The target is small ribosomal subunit protein uS8 from Bacteria candidate phyla.

Target sequence: MLITDPVADTLIRIKNGYLASKSEVVIPYSAFKYEIVKVLKQFKFIEDLKKTEHQGKPVLRVHLYDKKKKKFTDLRQISKPGCRVYVGKKKIPYVREGYGICLISTPKGVMTGEEARRKGLGGELLAEVW

Starting binder sequence: EKYKKIATVTIKDKNGKVLYKMEAWMDEDGDFSARGYQAEGYNEDNGLYVRAAELDPKKKTFKVYYYDNGKKKTKTVKISEEEEEQ

Modelled complex:
């Protein structure tokens, strides 16, 4: 077990990919990670994602925008294995006055904090991205 | 004091080892916050991971949604303050 914080690993690979001006990052697949990255695509923090295979193992290939087009600035992890953070709908934070998103894991899946609030759902606060 | 502790949710293995413990609080508006602590080495991809939680004020229950080695499960507990006050 080489990855102790799979959510942080996923987000950090994307951030580091942008910092290194990569066009693509590869992330070990899980359904939970797929949900997270799909929200990032929906809100244009990444250009595209594909589930593929590498050496017989499923991976997520995340396509990054080039430097001129990227929306992504930074991220902040909230919930960590050492201390998981859960909130009800009224305590979901607003990020960067609406420019960013909060990723939240709800009973109905991973979504933005704004969508969760609209649906009356709380859950685990994963990260803020802006 | 704006927060009142309403639940402790514990998930154990077959030998009684605590794999996950969550403490939950409710504010004056009836909304919740919670903190979870998992056994070392467990995470979203391995072993046991609580991915969401939910307070039901009508049923007076607190429900957690978790993965157990990739399988989706739930656990529901009654709000502890309700049992003592009623």
């Amino acid at each position: 077990m080489l990855i102790t914080d799979p959510v942080a690993d996923t987000l950090i690979r994307i951030k580091n990919g942008y910092l290194a001006s990569k066009s693509e990052v590869v992330i070990p697949y899980s359904a939970f990670k797929y949900e997270i990255v799909k929200v990032l695509k929906q809100f244009k923090f990444i250009e595209d994602l594909k589930k593929t295979e590498h050496q017989g193992k499923p991976v997520l290939r995340v396509h990054l925008y080039d430097k001129k087009k990227k929306k992504f600035t930074d991220l902040r992890q909230i919930s960590k294995p050492g201390c998981r953070v859960y909130v009800g709908k009224k305590k979901i934070p607003y990020v960067r006055e609406g420019y960013g998103i909060c990723l939240i894991s709800t009973p109905k899946g991973v979504m933005t904090g704004e969508e969760a609030r609209r649906k009356g759902l709380g859950g685990e606060l994963l990260a803020e991205v802006w | 004091e704006k927060y009142k502790k309403i639940a402790t949710v514990t998930i154990k293995d077959k030998n009684g080892k605590v794999l996950y413990k969550m403490e939950a609080w409710m504010d004056e508006d009836g909304d919740f916050s919670a903190r979870g602590y998992q056994a070392e080495g467990y995470n979203e991809d391995n072993g046991l991971y609580v991915r969401a939680a939910e307070l039901d004020p009508k049923k007076k229950t607190f429900k957690v949604y978790y993965y157990d080695n990739g399988k989706k499960k739930t656990k529901t507990v009654k709000i502890s303050e309700e049992e003592e006050e009623q």

All structures here are computed rather than measured, as is every verdict on whether a change strengthens, weakens or maintains binding.

What does G36→R do in the binder's third strand? It is predicted to be severely damaging, and the starting design stays as the template, the best design so far. G36 makes a backbone hydrogen bond with target R84. Arginine loses that bond and lays its positive side chain against the equally positive R84, while binder R35 and Y37 lose contact with target C83. Repulsion and added bulk probably disturb the pairing of the strands.

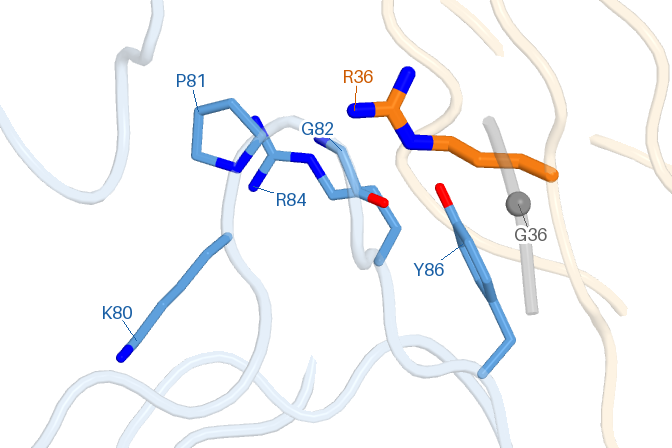
G36→R near target P81, R84 and Y86, with the old side chain gray, the new one orange and target residues blue. Throughout, dashed lines are the polar contacts of just the one model drawn; the text counts only contacts that most of the models share.

How does F32→H fare in the same binder strand? The variant ranks lower than the template. The binder's phenylalanine rests against target Y86, V87 and G88 and forms a backbone hydrogen bond with G88. Histidine keeps the bond but no longer lies against Y86, and other contacts shift in both directions. A smaller, more polar ring seems to cover this surface less well.

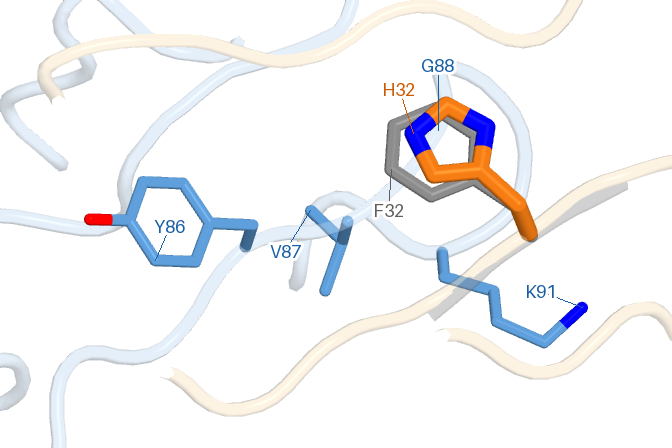
Binder F32→H with target Y86, V87, G88 and K91.

What follows from Y65→Q in the binder's fifth strand? This replacement is predicted to be damaging and is dropped. Y65 sits against target P107, which glutamine only grazes, and binder Q38 also loses its hydrogen bond to target R84. Aromatic faces pair well with proline rings, so a flexible amide is probably a poorer partner.

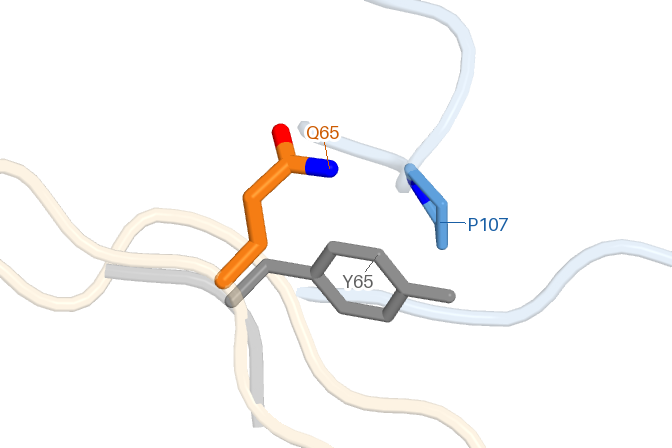
Y65→Q beside target P107.

What happens when binder F32→D, Q38→N and E44→R are combined? The variant ranks far lower and cannot be placed reliably on the target. In the template, binder F32 covers target Y86 through G88, Q38 touches target P81 and hydrogen bonds to R84, and the loop residue E44 meets the target's own F32. Exchanging a ring for a charge, shortening an amide and reversing a charge could each hurt, but their effects cannot be separated.

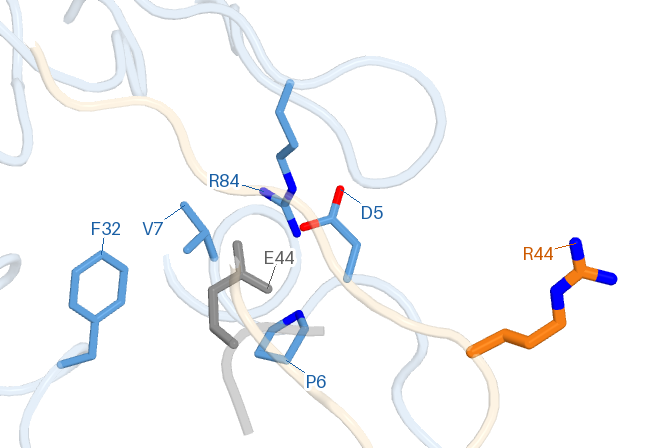
E44→R near target P6, F32 and R84, with the variant laid onto the template's pose.

And if binder F32→D comes with Q38→M and Y49→H? The set is predicted to be highly damaging, with no dependable model of the complex. Methionine cannot reproduce Q38's side-chain hydrogen bonding. Y49, in the fourth strand, lies against target F32, R84 and E124 and hydrogen bonds to E124, a span histidine may be too short to cover. Sharing F32→D with the previous variant makes that replacement suspect without proving it responsible.

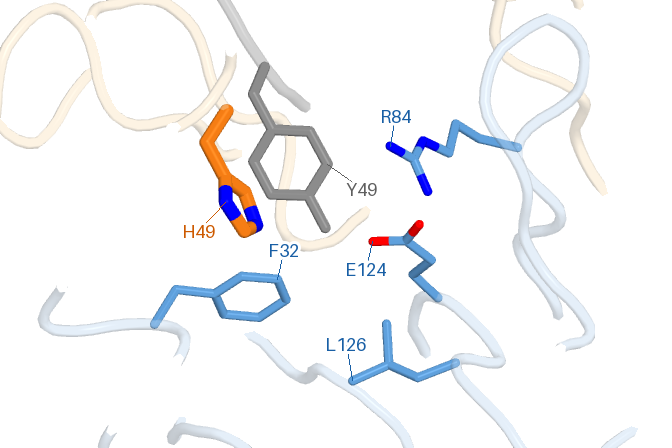
Y49→H among target F32, R84, E124 and L126.

How does the binder respond to D29→T, Q38→W and A52→L? It ranks far below the template, and its position on the target becomes uncertain. D29 is a loop residue that only brushes target K90, whereas Q38 engages P81 and R84, and A52 nestles against T106 and P107. Larger side chains at the latter positions may crowd the interface, though no single replacement can be blamed.

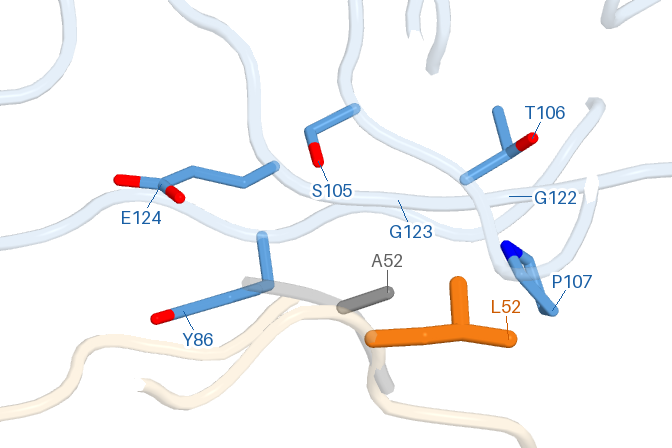
A52→L near target Y86, S105, T106 and P107.

What is the effect of V50→F in the binder's fourth strand? It is predicted to be tolerated, with no clear gain, so the template keeps valine. Both residues touch target Y86 and hydrogen bond to it through their backbone. Nearby, binder Y49 gains contact with target P6 as N43 and D45 lose it. There appears to be room for a ring, but little reward.

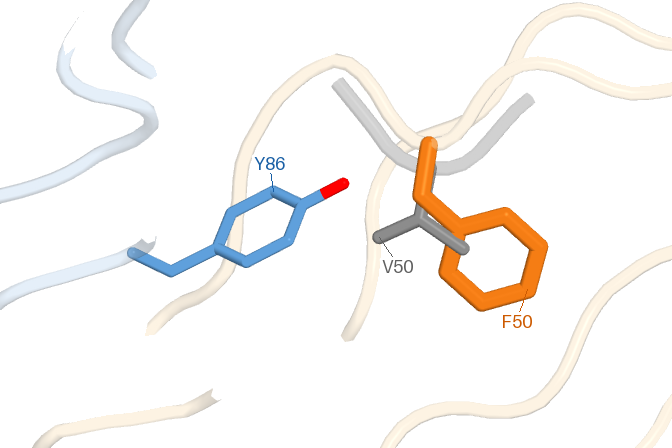
V50→F beside target Y86.

Where does Y20→L, in the binder's second strand, leave the design? It ranks much lower. Y20 hydrogen bonds to target Y86, while leucine makes no lasting contact with the target. Binder Q38 also loses its bond to target R84, and D45 its salt bridge to target K33. Leucine removes both the hydroxyl and the aromatic ring, so this variant alone cannot tell which matters.

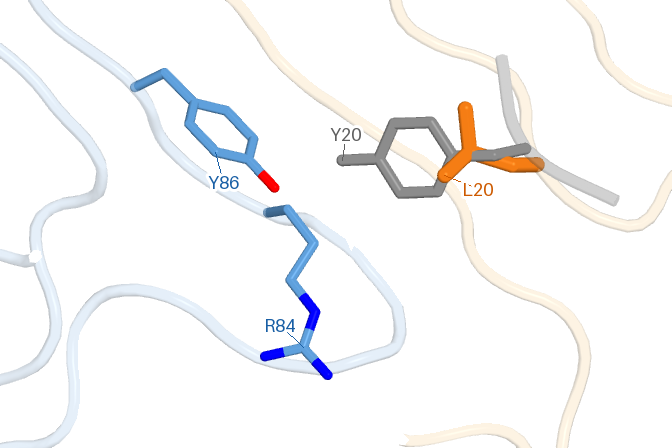
Y20→L near target R84 and Y86.

What comes of A52→V alone? This modest enlargement is predicted to be very damaging. Valine keeps alanine's contacts with target T106 and P107 and adds S105. However, binder Y49 no longer lies against target E124, R51 loses its hydrogen bond to the T106 backbone, and E54 leaves P107. The branched side chain probably wedges its neighbors away from a closely fitting surface.

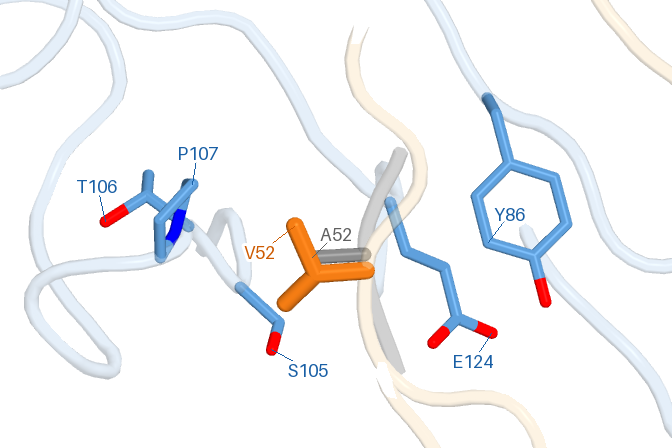
A52→V with target S105, T106, P107 and E124.

How about A53→Q at the next binder position? The variant ranks far lower, and no trustworthy bound arrangement emerges. A53 lies just within reach of target Y86, G122 and G123. Such light contact need not mean spare room: glutamine may be too long or too polar for the space, although there is no reliable structure to confirm this.

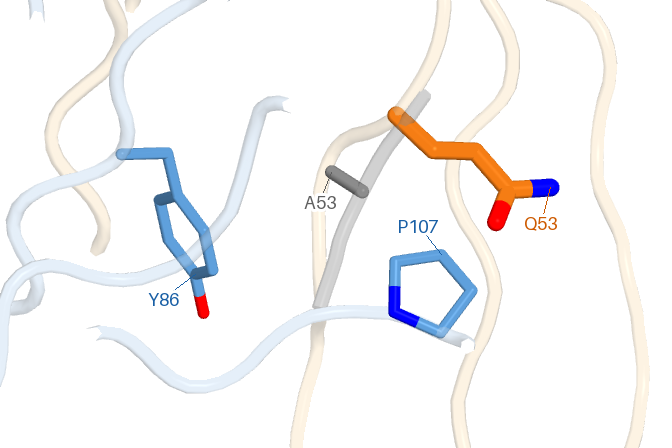
A53→Q near target Y86 and P107.

What does the charge reversal D27→K do in the binder's second strand? It ranks about level with the template and is not adopted. D27 forms a salt bridge with target K91, and lysine puts a like charge there instead. Meanwhile, binder D29 gains a backbone hydrogen bond to target K90. The salt bridge seems dispensable, perhaps because flexible lysines can turn toward water.

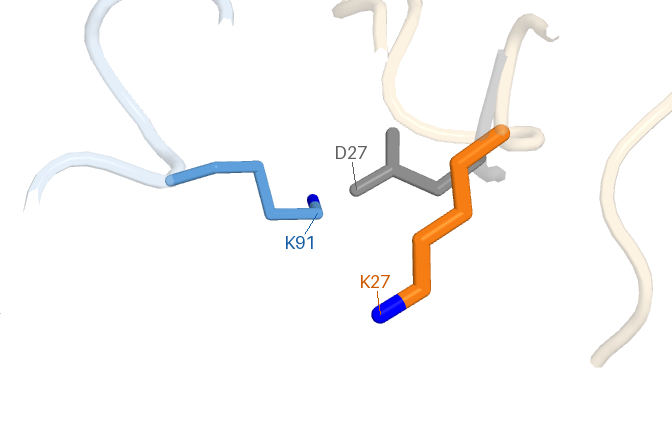
D27→K beside target K91.

How does R51→Y in the binder's fourth strand compare? It is predicted to be advantageous, and this variant becomes the template. Like arginine, tyrosine touches target F32 and keeps a backbone hydrogen bond to S105, though the bond to the T106 backbone is lost. Binder Y49 gains contact with target P6 and a hydrogen bond to R84, and E44 reaches S30, while N43 and D45 leave P6. An uncharged ring may suit the target's F32 better and help settle Y49.

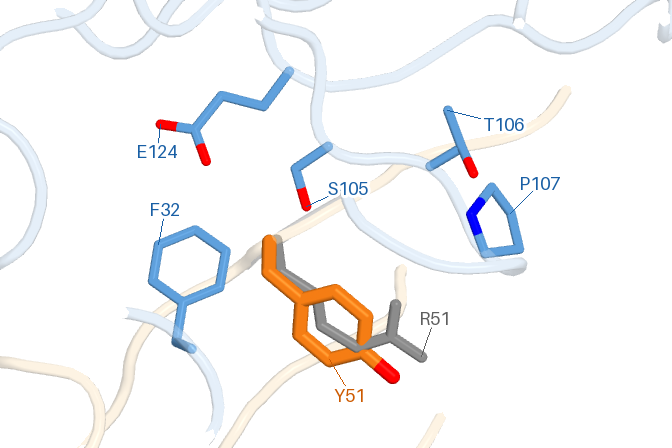
R51→Y with target F32, S105, T106 and P107.

What do Y49→R, E54→R and Y65→I do to this template? Together they are predicted to be severely damaging, and the complex cannot be modelled with confidence. Binder Y49 now spans target P6, F32, R84 and E124, Y65 rests on P107, and E54 only skims that proline. Losing the rings and introducing positive charge near target R84 are plausible causes that this variant cannot disentangle.

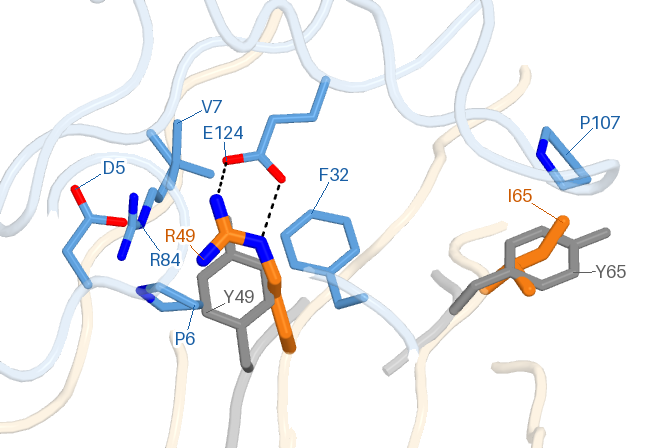
Y49→R and Y65→I with target P6, F32, R84, P107 and E124.

What about Y49→D on its own? The variant ranks lower. Aspartate forms a salt bridge with target R84 but also sits near the negative E124, and it gives up tyrosine's broad contact with P6 and F32. Binder Y51 and Y67 lose touch with target F32 too. Tyrosine probably does better because it fills the site and can hydrogen bond to both charged residues.

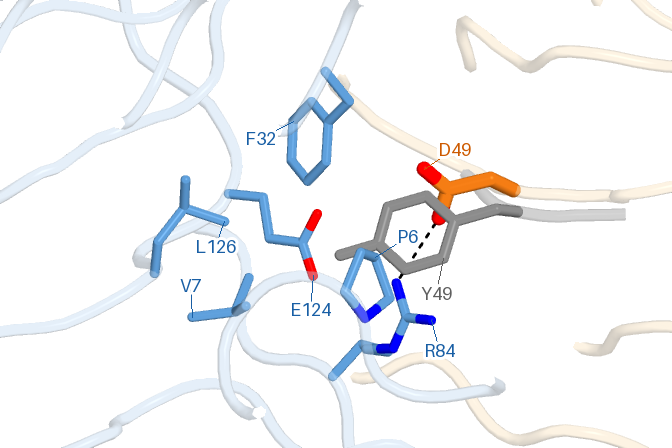
Y49→D among target P6, F32, R84 and E124.

How does a binder with V50→W, A52→L and K72→R perform? It falls far down the ranking, without a credible placement on the target. In the template, V50 touches target Y86, A52 fits against T106 and P107, and K72 in the sixth strand scarcely reaches E35. The earlier result with valine makes crowding at position 52 a reasonable guess, but the other replacements may contribute.

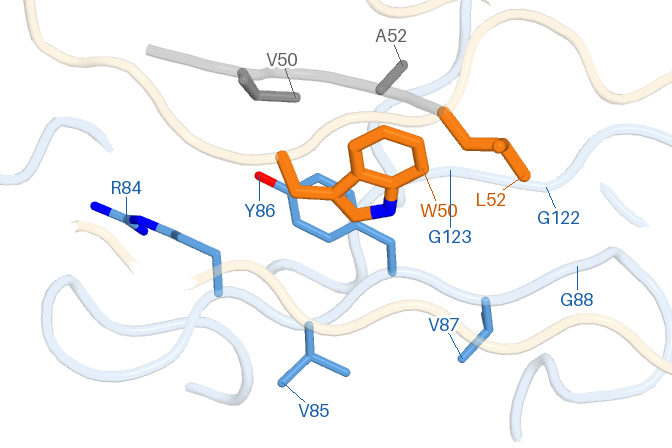
A52→L and V50→W near target Y86, G122 and G123, with the variant laid onto the template's pose.

What is the result of G70→D in a binder loop? It is predicted to be tolerated, ranking about the same, and the template is unchanged. Neither glycine nor aspartate makes persistent contact with the target, which probably explains why the added charge matters so little.

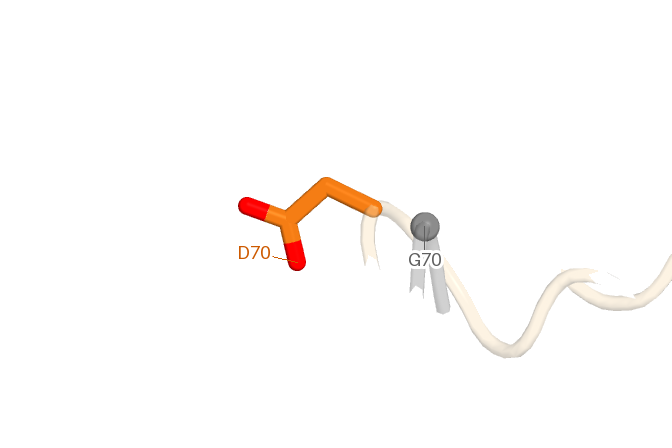
G70→D, with no target residue close enough to be drawn.

What happens with M22→K, D31→S and Y67→F together? They are predicted to be highly damaging, leaving the bound arrangement unresolved. In the template, binder M22 lies against target Y86, D31 touches G88 and K90 and hydrogen bonds to the K90 backbone, and Y67 meets target F32. The variant puts a charge into a hydrophobic contact, removes an acid beside target lysines and deletes a hydroxyl. Which matters most is unknown.

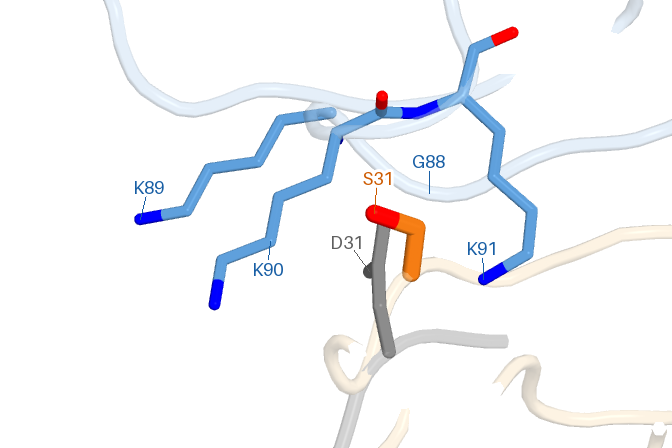
D31→S near target G88, K89, K90 and K91, with the variant laid onto the template's pose.

How does the combination Y20→F, S33→I and P57→L fare? It ranks higher, and all three replacements enter the template. Binder F20 stays against target Y86 without tyrosine's hydrogen bond, suggesting that the ring is what leucine lacked. S33 only grazes target Y86, V87 and K91, whereas isoleucine settles against K91, possibly along its hydrocarbon stem. Position 57, in a loop, has no stable target contact before or after. Binder D31 gains a hydrogen bond to the target K89 backbone, and Q38 a backbone bond with P81. The gain belongs to the set, since none is tested alone.

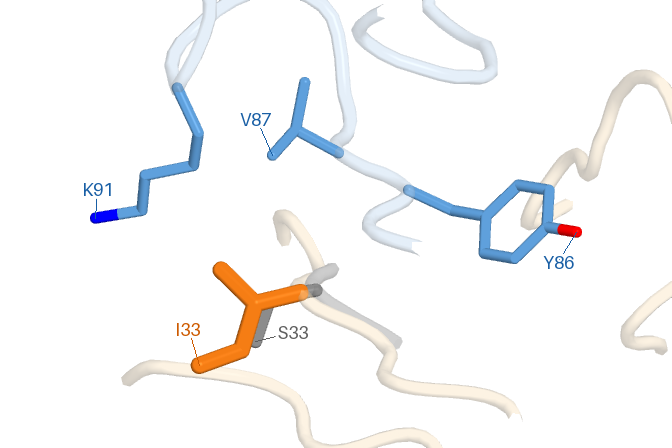
S33→I with target Y86, V87 and K91.

What does binder F32→H do in this setting? It is predicted to be severely damaging and is not kept. Histidine retains the backbone bond with target G88 and adds another hydrogen bond to that backbone, but again loses contact with Y86. Binder I33 also shifts from target K91 to V87. The extra polar bond apparently cannot make up for phenylalanine's hydrophobic fit.

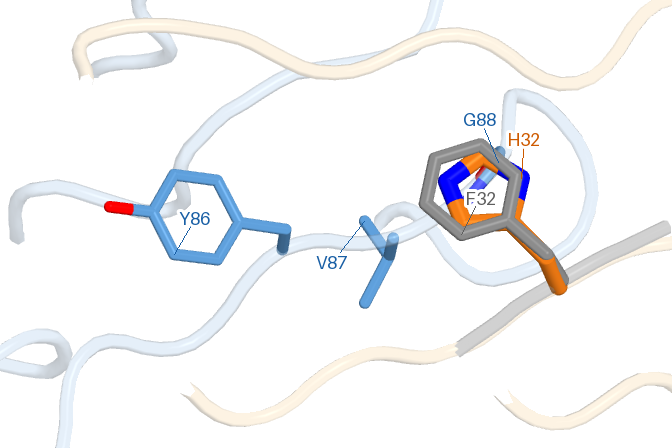
Binder F32→H with target Y86, V87 and G88.

The best design overall carries Y20→F, S33→I, R51→Y and P57→L. It ranks higher than the starting design, and its interface is predicted with confidence.

Final binder sequence: EKYKKIATVTIKDKNGKVLFKMEAWMDEDGDFIARGYQAEGYNEDNGLYVYAAELDLKKKTFKVYYYDNGKKKTKTVKISEEEEEQ

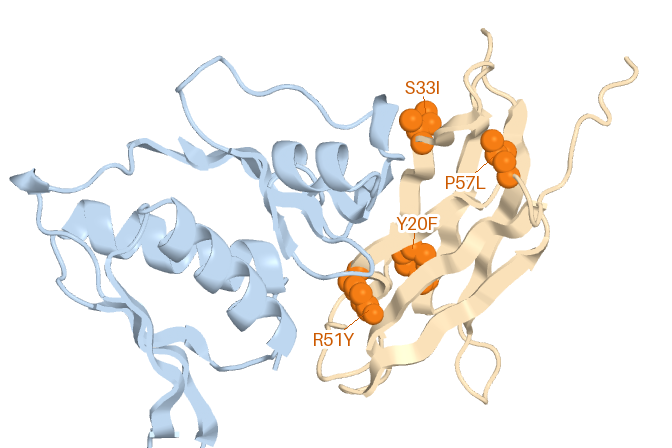
The whole final complex, with the target pale blue, the binder pale orange and side chains that differ from the start shown as orange spheres.

The predictions favor a binder whose third strand pairs with the target's R84 to G88 stretch, through backbone hydrogen bonds from binder G36, A34 and F32. Target Y86 is the center of the interface, surrounded by binder F20, M22, F32, A34, V50 and A53. Position 20 appears to need an aromatic ring but not a hydroxyl, position 32 prefers phenylalanine to histidine, and position 50 accepts valine or phenylalanine.

Aromatic residues are also favored on the neighboring surface. Binder Y49 bridges target R84 and E124 and joins Y51 and Y67 around target F32, while Y65 covers target P107. At the edges, the best design keeps Q38 by target P81 and R84, and D31 and I33 by target K90 and K91, although their individual contributions are untested.

The predictions argue against enlarging binder G36, A52 or A53, against placing arginine beside target R84, and against trading the interface rings for smaller polar side chains. Charge changes at binder positions 27 and 70 make little difference. For predicted binding to this target, close fit and well-placed rings appear to matter more than an added salt bridge or hydrogen bond.